Client: The target is an HTH gntR-type domain-containing protein from Leisingera sp. ANG-M1: MTHAERAYEGIETLVIVGDLAPGSLHTEREFCELLQIGRTPIREALQRLSHEGLVEFQQRRGIRIPALHVEDQLKLLQVRRVVEVMWVEDACEHATSGQRFALCKQADVLQGSVLRSKTRIEFFRNLGNAQNLLNAAAGNPFLMSSMRPIQGLSNRFWFHHAHCKDYEPYARLHSVILRTVSAGCKIAATSAADALVDYLLALAINAQQSLPANRID

The starting minibinder is: MSEKLKKLDELSKDPELKKLAKEKSKKFVKKMKNPGKDPDEVFEEFLDDLYDVLKKFEKKKKK

Predicted complex (target, then binder):
């Protein structure tokens, strides 16, 4: 893995799991020191993350971690539903026997990971492995490039609002997608994808009704 | 690919089968959210429900 890819994944993970708080300000130097990576790879990673909406460049060379807005998640989920359904249909269509085996194994890993994962970072990595397997099975680079920012932003919203009790349902929903794609059953896979989006929508609506109007936006 | 898997693909080709399968999928999702349920058992029940939908349609269409 290149230094730029390590920088991207490292910063992406910290933003998504909430270790870098919404609204916080950082410098390129802070990321260089944190990750023990040079300035050029860090700058490349930050530019990529900025394009995906996970960081914001500020005047005077600052890096802001964006705020989370329920309204943005609601809009994002409208797009995600359409793209996720296409994604799992393509994965059902094109998965090889070896890929189907790997999908089932990752489903087992996800179901076991709620009790075995020691950190939010470890749980996020297990979700990422599942998503990487589905991307490989779908074999559509345009879907993959569309899905990555959408999944990243949705996962960030989830990690911010989730309680301990939410980890098992989230893992189960992703595990079912993997199993239905492994089975090659398009109707089951699209139903499971719809269920994941419905779950995320309900989480966002509940957050909206609890309104962080008493909080810093 | 197992014969069960091949038959389940037929659910996506007929709009009426797809509608009935979607009703079973909603039941599946509801059960999957229940923390007291074994996910593997809920999934197997779901596949059985889909197979039953298909079998009933095959009986009807053989007339």
């Amino acid at each position: 893995m290149t230094h730029a890819e390590r920088a991207y994944e490292g910063i992406e993970t910290l933003v998504i799991v909430g270790d870098l708080a919404p609204g916080s300000l950082h410098t390129e130097r802070e990321f260089c020191e944190l990750l023990q990576i040079g300035r050029t790879p860090i700058r490349e990673a930050l530019q990529r993350l900025s394009h995906e909406g996970l960081v914001e460049f500020q005047q005077r060379r600052g890096i802001r971690i964006p705020a989370l807005h329920v309204e943005d998640q609601l809009k994002l989920l409208q797009v995600r539903r359409v793209v996720e359904v296409m994604w799992v249909e393509d994965a059902c269509e094109h998965a090889t026997s070896g890929q189907r085996f790997a999908l089932c194994k990752q489903a087992d890993v996800l179901q076991g990971s709620v009790l075995r994962s020691k950190t939010r970072i470890e749980f996020f990595r297990n979700l990422g492995n599942a998503q990487n397997l589905l991307n490989a099975a779908a074999g559509n680079p345009f879907l993959m490039s569309s899905m990555r920012p959408i999944q990243g932003l949705s996962n960030r919203f989830w990690f911010h609002h989730a309680h301990c009790k939410d980890y098992e349902p989230y893992a189960r929903l992703h595990s079912v997608i993997l199993r239905t794609v492994s089975a090659g059953c398009k109707i089951a896979a699209t139903s499971a994808a719809d269920a994941l989006v419905d779950y995320l929508l309900a989480l966002a609506i509940n957050a909206q009704q609890s309104l962080p109007a008493n909080r810093i936006d | 690919m197992s014969e069960k898997l091949k038959k389940l693909d037929e659910l996506s080709k007929d709009p009426e089968l797809k509608k009935l399968a979607k009703e079973k999928s909603k039941k599946f999702v509801k059960k999957m959210k229940n923390p007291g349920k074994d996910p593997d058992e809920v999934f197997e029940e779901f596949l059985d429900d889909l197979y039953d939908v298909l079998k009933k349609f095959e009986k009807k269409k053989k007339k």

Consultant: Every structure and outcome here is computed by a model, not measured in an assay.

Client: What do K to V at position 18 and P to S at position 35 do to the binder?

Consultant: The pair is predicted to be deleterious. It changes helix 2 and the following loop, but neither version docks convincingly, so contacts offer no explanation. The start remains the working design.

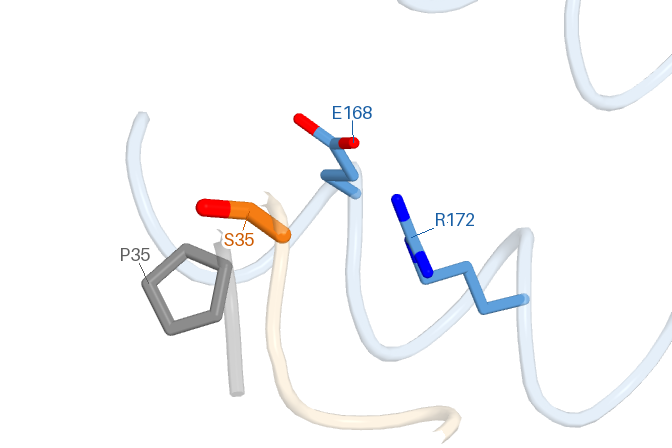
P to S at position 35 with target E168 and R172; close-ups show old side chains gray, new ones orange and target residues blue. Here and below, any dashes link polar atoms that lie close in one sampled model; only those that persist from model to model count as bonds in the text.

Client: And V to S at position 29?

Consultant: That is predicted to be neutral and is not kept. Helix 2 trades a hydrophobic group for a hydroxyl, and the binder's placement stays uncertain.

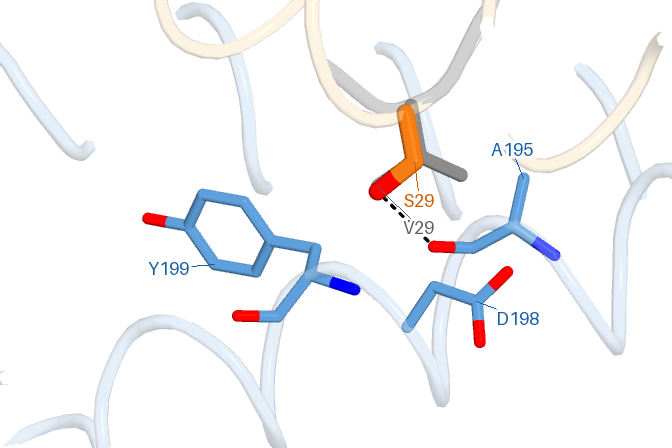
V to S at position 29, old binder overlaid on the new pose, with target A195, D198 and Y199.

Client: What about K to R at position 33?

Consultant: It scores level with the working design, so K33 stays. The mutation preserves a positive charge on helix 2, with no dependable contacts either way.

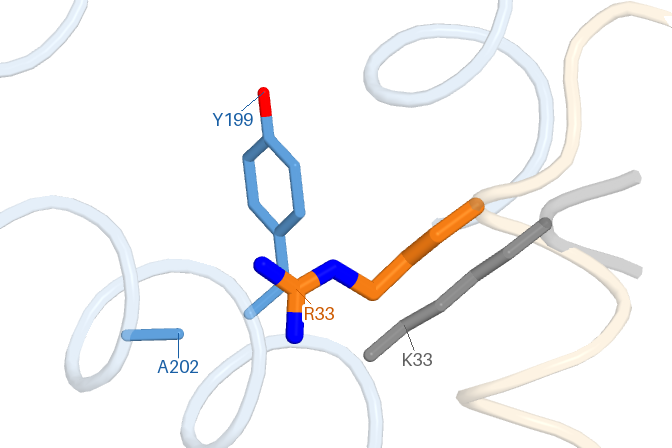
K to R at position 33, with target Y199 and A202.

Client: S to L at position 25?

Consultant: A predicted loss, so it is dropped. Leucine adds hydrophobic bulk to helix 2, though no reliable pose shows whether crowding is responsible.

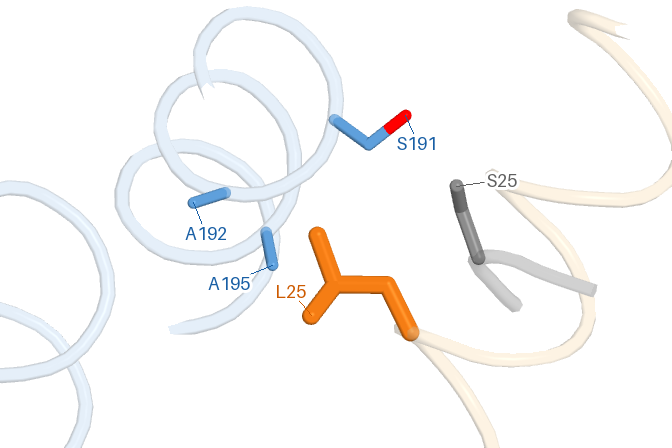
S to L at position 25, with target S191, A192 and A195.

Client: How about L to F at position 5 with M to I at position 32?

Consultant: Predicted binding is essentially unchanged, and neither is retained. These sites in helices 1 and 2 stay hydrophobic, and the binder remains unsettled.

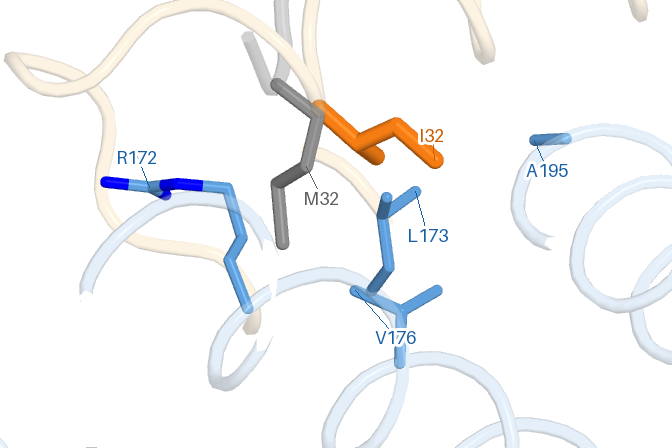
M to I at position 32, with target R172, L173, V176 and A195.

Client: K to Q at position 22?

Consultant: The prediction is neutral, so K22 stays. Removing this charge from helix 2 brings no well-defined interface.

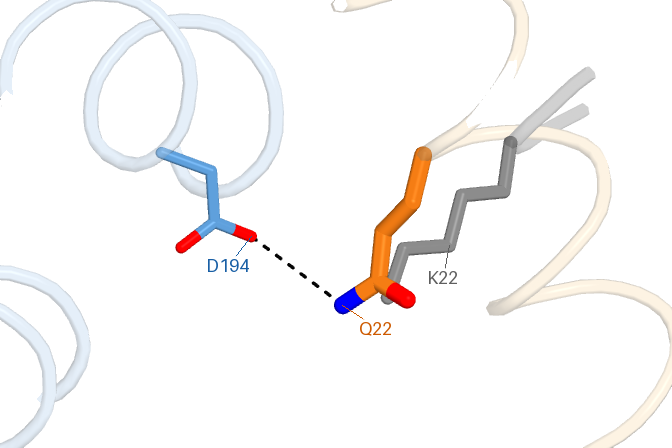
K to Q at position 22, with target D194.

Client: What does F to V at position 46 do?

Consultant: It is predicted to impair binding and is discarded. Losing an aromatic ring from helix 3 could cost packing, but the poses are too uncertain to tell.

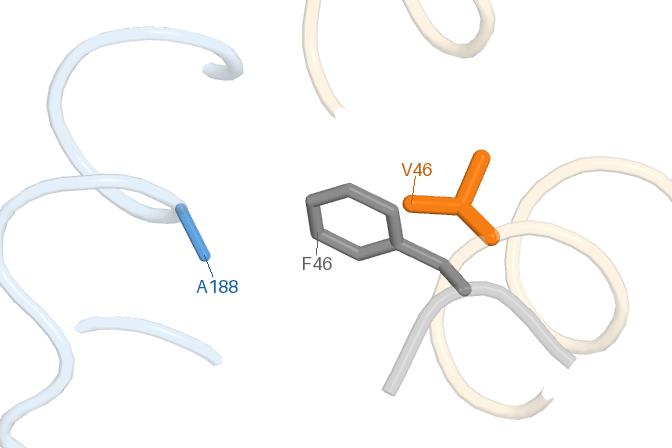
F to V at position 46, with target A188.

Client: L to V at position 11, plus K to F at position 22?

Consultant: This design scores below the working design. Helix 1 gets a shorter side chain and helix 2 swaps a charge for a ring, with no trustworthy contacts to separate their effects.

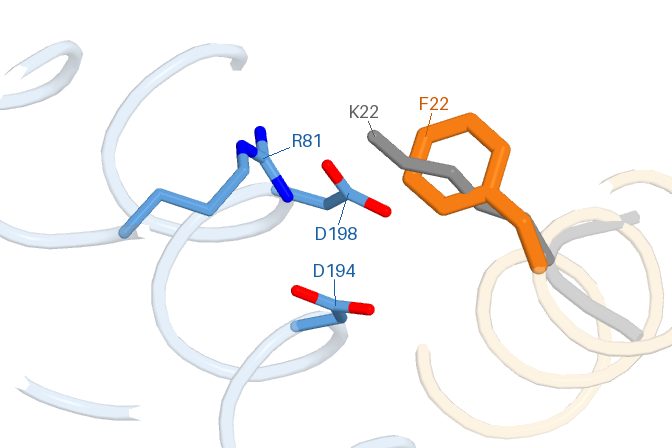
K to F at position 22, old binder overlaid on the new pose, with target R81, D194 and D198.

Client: L to D at position 50?

Consultant: It is predicted to be deleterious, so L50 stays. Aspartate is costly to bury and supports helices less well than leucine, which may matter in helix 3, though neither pose is reliable.

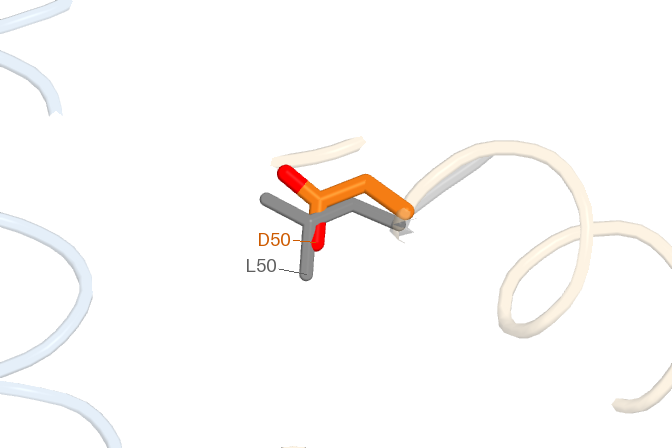
L to D at position 50, old binder overlaid on the new pose, with no target residue close enough to draw.

Client: S to T at position 25 and F to R at position 43?

Consultant: Together they give a predicted loss and are set aside. Helix 2 gains a methyl group and helix 3 a charge, but uncertain docking leaves the cause open.

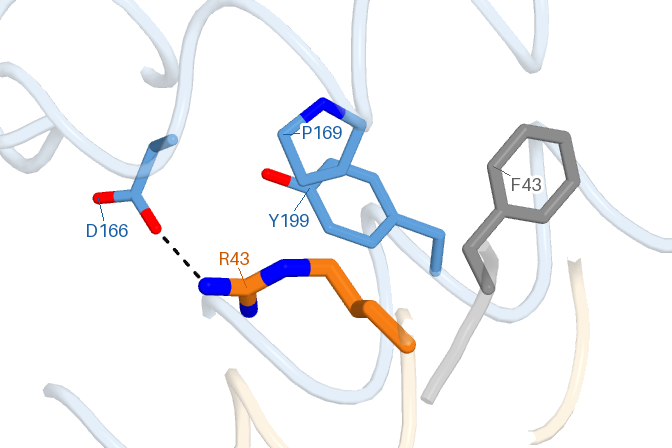
F to R at position 43, old binder overlaid on the new pose, with target D166, P169 and Y199.

Client: What about D to Y at position 9 with K to Y at position 37?

Consultant: The combination is predicted to impair binding, so neither is kept. Aromatic rings replace charges in helix 1 and the loop, without any credible contacts to interpret.

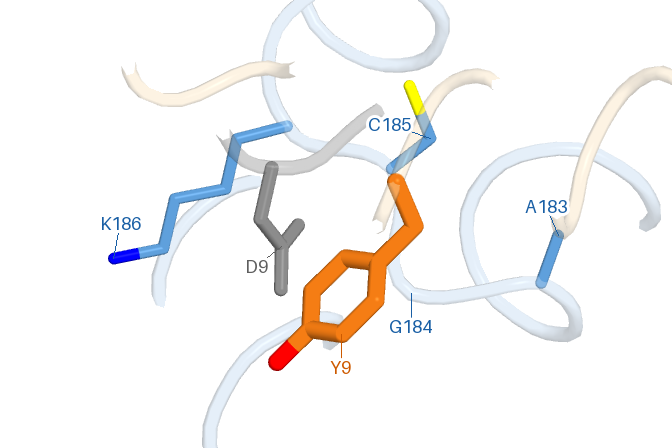
D to Y at position 9, with target A183, G184, C185 and K186.

Client: L to F at position 8?

Consultant: It scores about the same, and L8 stays. A larger hydrophobic side chain on helix 1 does not settle where the binder sits.

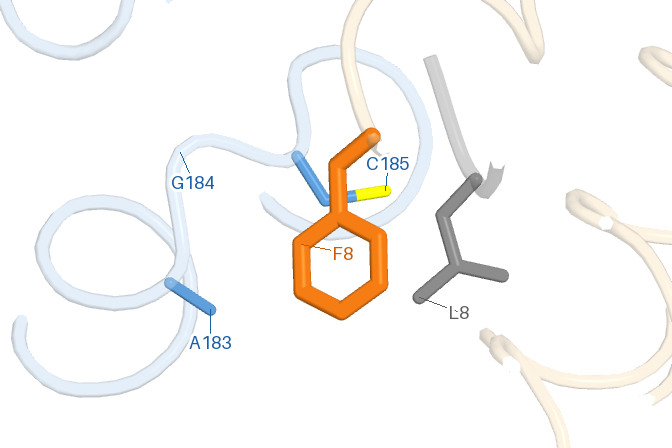
L to F at position 8, with target A183, G184 and C185.

Client: A to L at position 21 and D to F at position 40?

Consultant: A predicted loss, leaving the start as the working design. Both add hydrophobic bulk, to helices 2 and 3, but the ill-defined interface cannot explain the result.

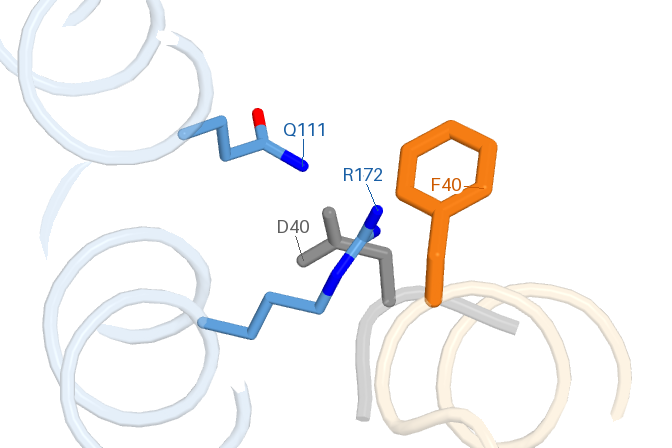
D to F at position 40, old binder overlaid on the new pose, with target Q111 and R172.

Client: D to S at position 9 with K to R at position 22?

Consultant: This is a large predicted gain and becomes the working design. The binder now has a well-defined pose. Its R22, on helix 2, lies against target D194 and forms a salt bridge, while its S9, on helix 1, just grazes the target loop at G184 and C185.

Arginine's broad charged group may engage D194 better than lysine or glutamine, and a small, uncharged serine may fit beside the loop more easily than aspartate. Neither mutation appears alone, so the credit belongs to the pair.

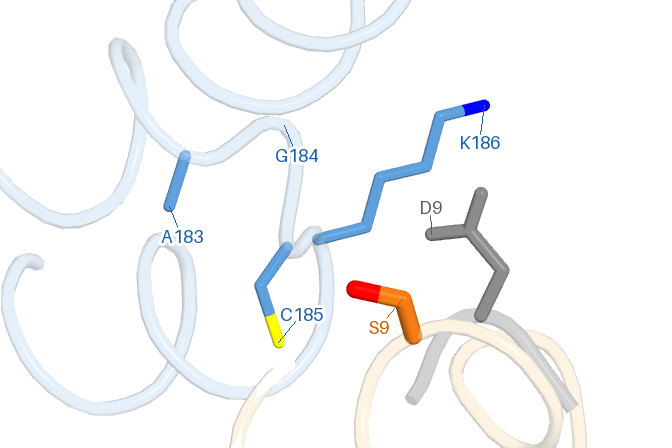
D to S at position 9, with target A183, G184, C185 and K186.

Client: On that background, F to Y at position 43?

Consultant: It scores far below the working design, so F43 stays. On binder helix 3, F43 rests against target V176, R179 and T180, whereas tyrosine keeps only V176. Binder S25 also loses its hydrogen bond to target D198, and binder M32 leaves target L173 and V176.

New contacts do not compensate: binder S9 meets target C185, binder F28 meets target V176, and S25 hydrogen bonds to the backbone of target S191. The added hydroxyl probably fits this patch poorly and shifts the whole binder.

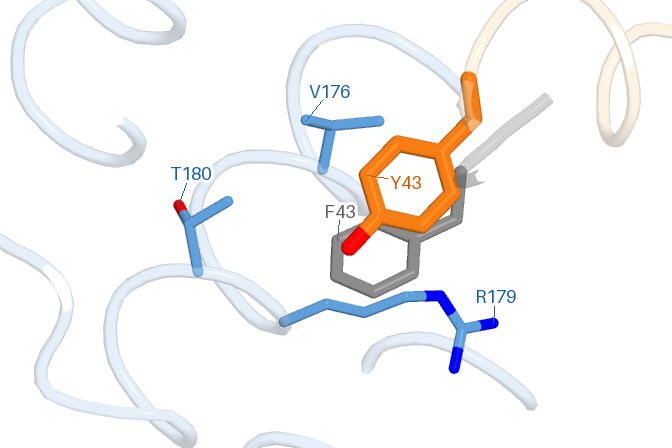
F to Y at position 43, with target V176, R179 and T180.

Client: S to D at position 25 together with F to H at position 43?

Consultant: The pair is predicted to be strongly deleterious and is dropped. The convincing pose disappears, along with any assurance of S25's hydrogen bond or F43's packing. Aspartate could repel target D198, and histidine is smaller and more polar than phenylalanine, but either or both may be responsible.

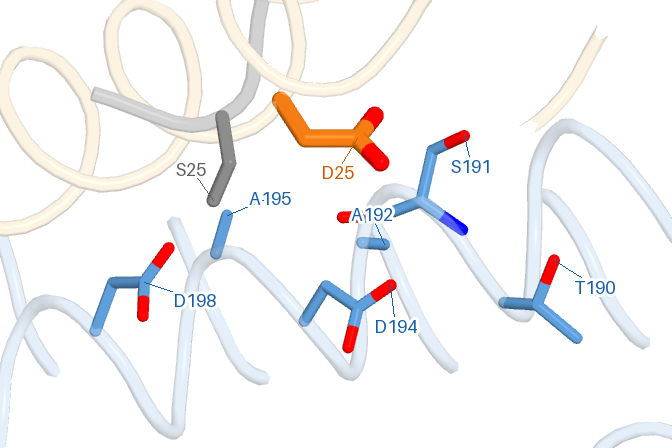
S to D at position 25, variant overlaid on the earlier pose, with target T190, S191, A192, D194, A195 and D198.

Client: And K to R at position 18?

Consultant: It is predicted to improve binding and is carried forward. On binder helix 2, K18 forms a salt bridge with target E89 and touches I187. R18 instead pairs with target D194 and lies against V85.

Elsewhere, binder S25 settles against target D198 and the backbone of binder P39 gains a hydrogen bond to target R179, while binder F46 loses touch with target T180. A second arginine at D194 plausibly anchors helix 2 more firmly.

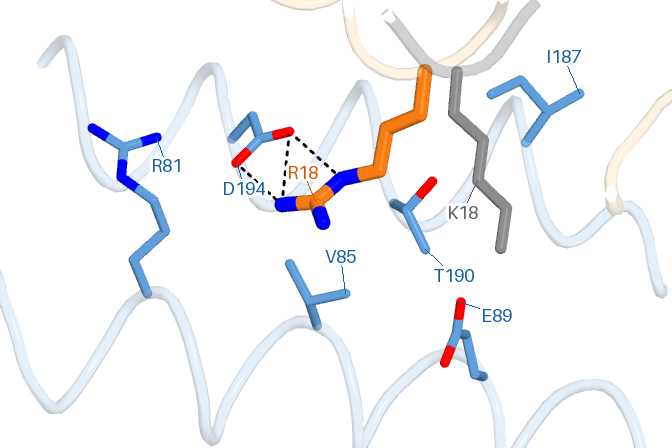
K to R at position 18, with target R81, V85, E89, I187, T190 and D194.

Client: Which design is best overall?

Consultant: This last one, which scores far above the start. It carries D to S at position 9 and K to R at positions 18 and 22: MSEKLKKLSELSKDPELRKLAREKSKKFVKKMKNPGKDPDEVFEEFLDDLYDVLKKFEKKKKK

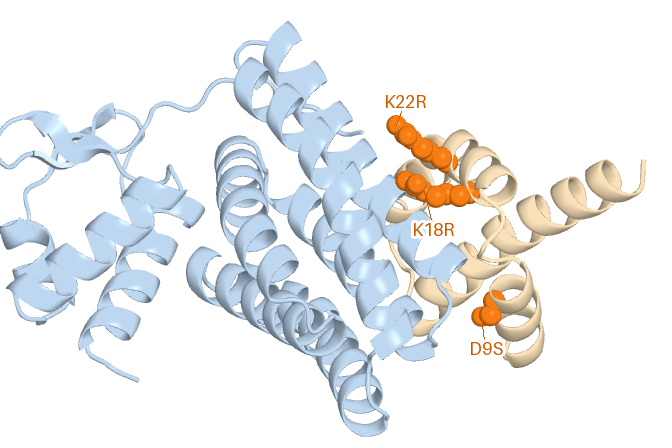
The final complex, target pale blue and binder pale orange, with side chains that differ from the start as orange spheres.

Client: So what does this target want from a binder?

Consultant: The predictions favor arginines at binder positions 18 and 22 around target D194, even though R22 lies near the target's positively charged R81. They also favor small polar residues at binder positions 9 and 25, beside target C185 and D198 respectively.

Hydrophobic side chains carry much of the remaining modelled interface. Binder L5, L8 and L17 cover target A183, C185 and I187. Binder V29 and M32 meet target A195, Y199, L173 and V176. Binder F43 sits on target R179 and T180, while F46 and L50 cover target A188 and S191. Target R172 hydrogen bonds to the binder backbone at positions 32, 34 and 37, and binder D40 pairs with target R179.

Neutral mutations made before the binder docks convincingly say little about what this interface tolerates. The predictions argue most strongly against tyrosine at position 43 and against aspartate at 25 combined with histidine at 43. With less structural support, they also disfavor leucine at 25, valine at 46 and aspartate at 50.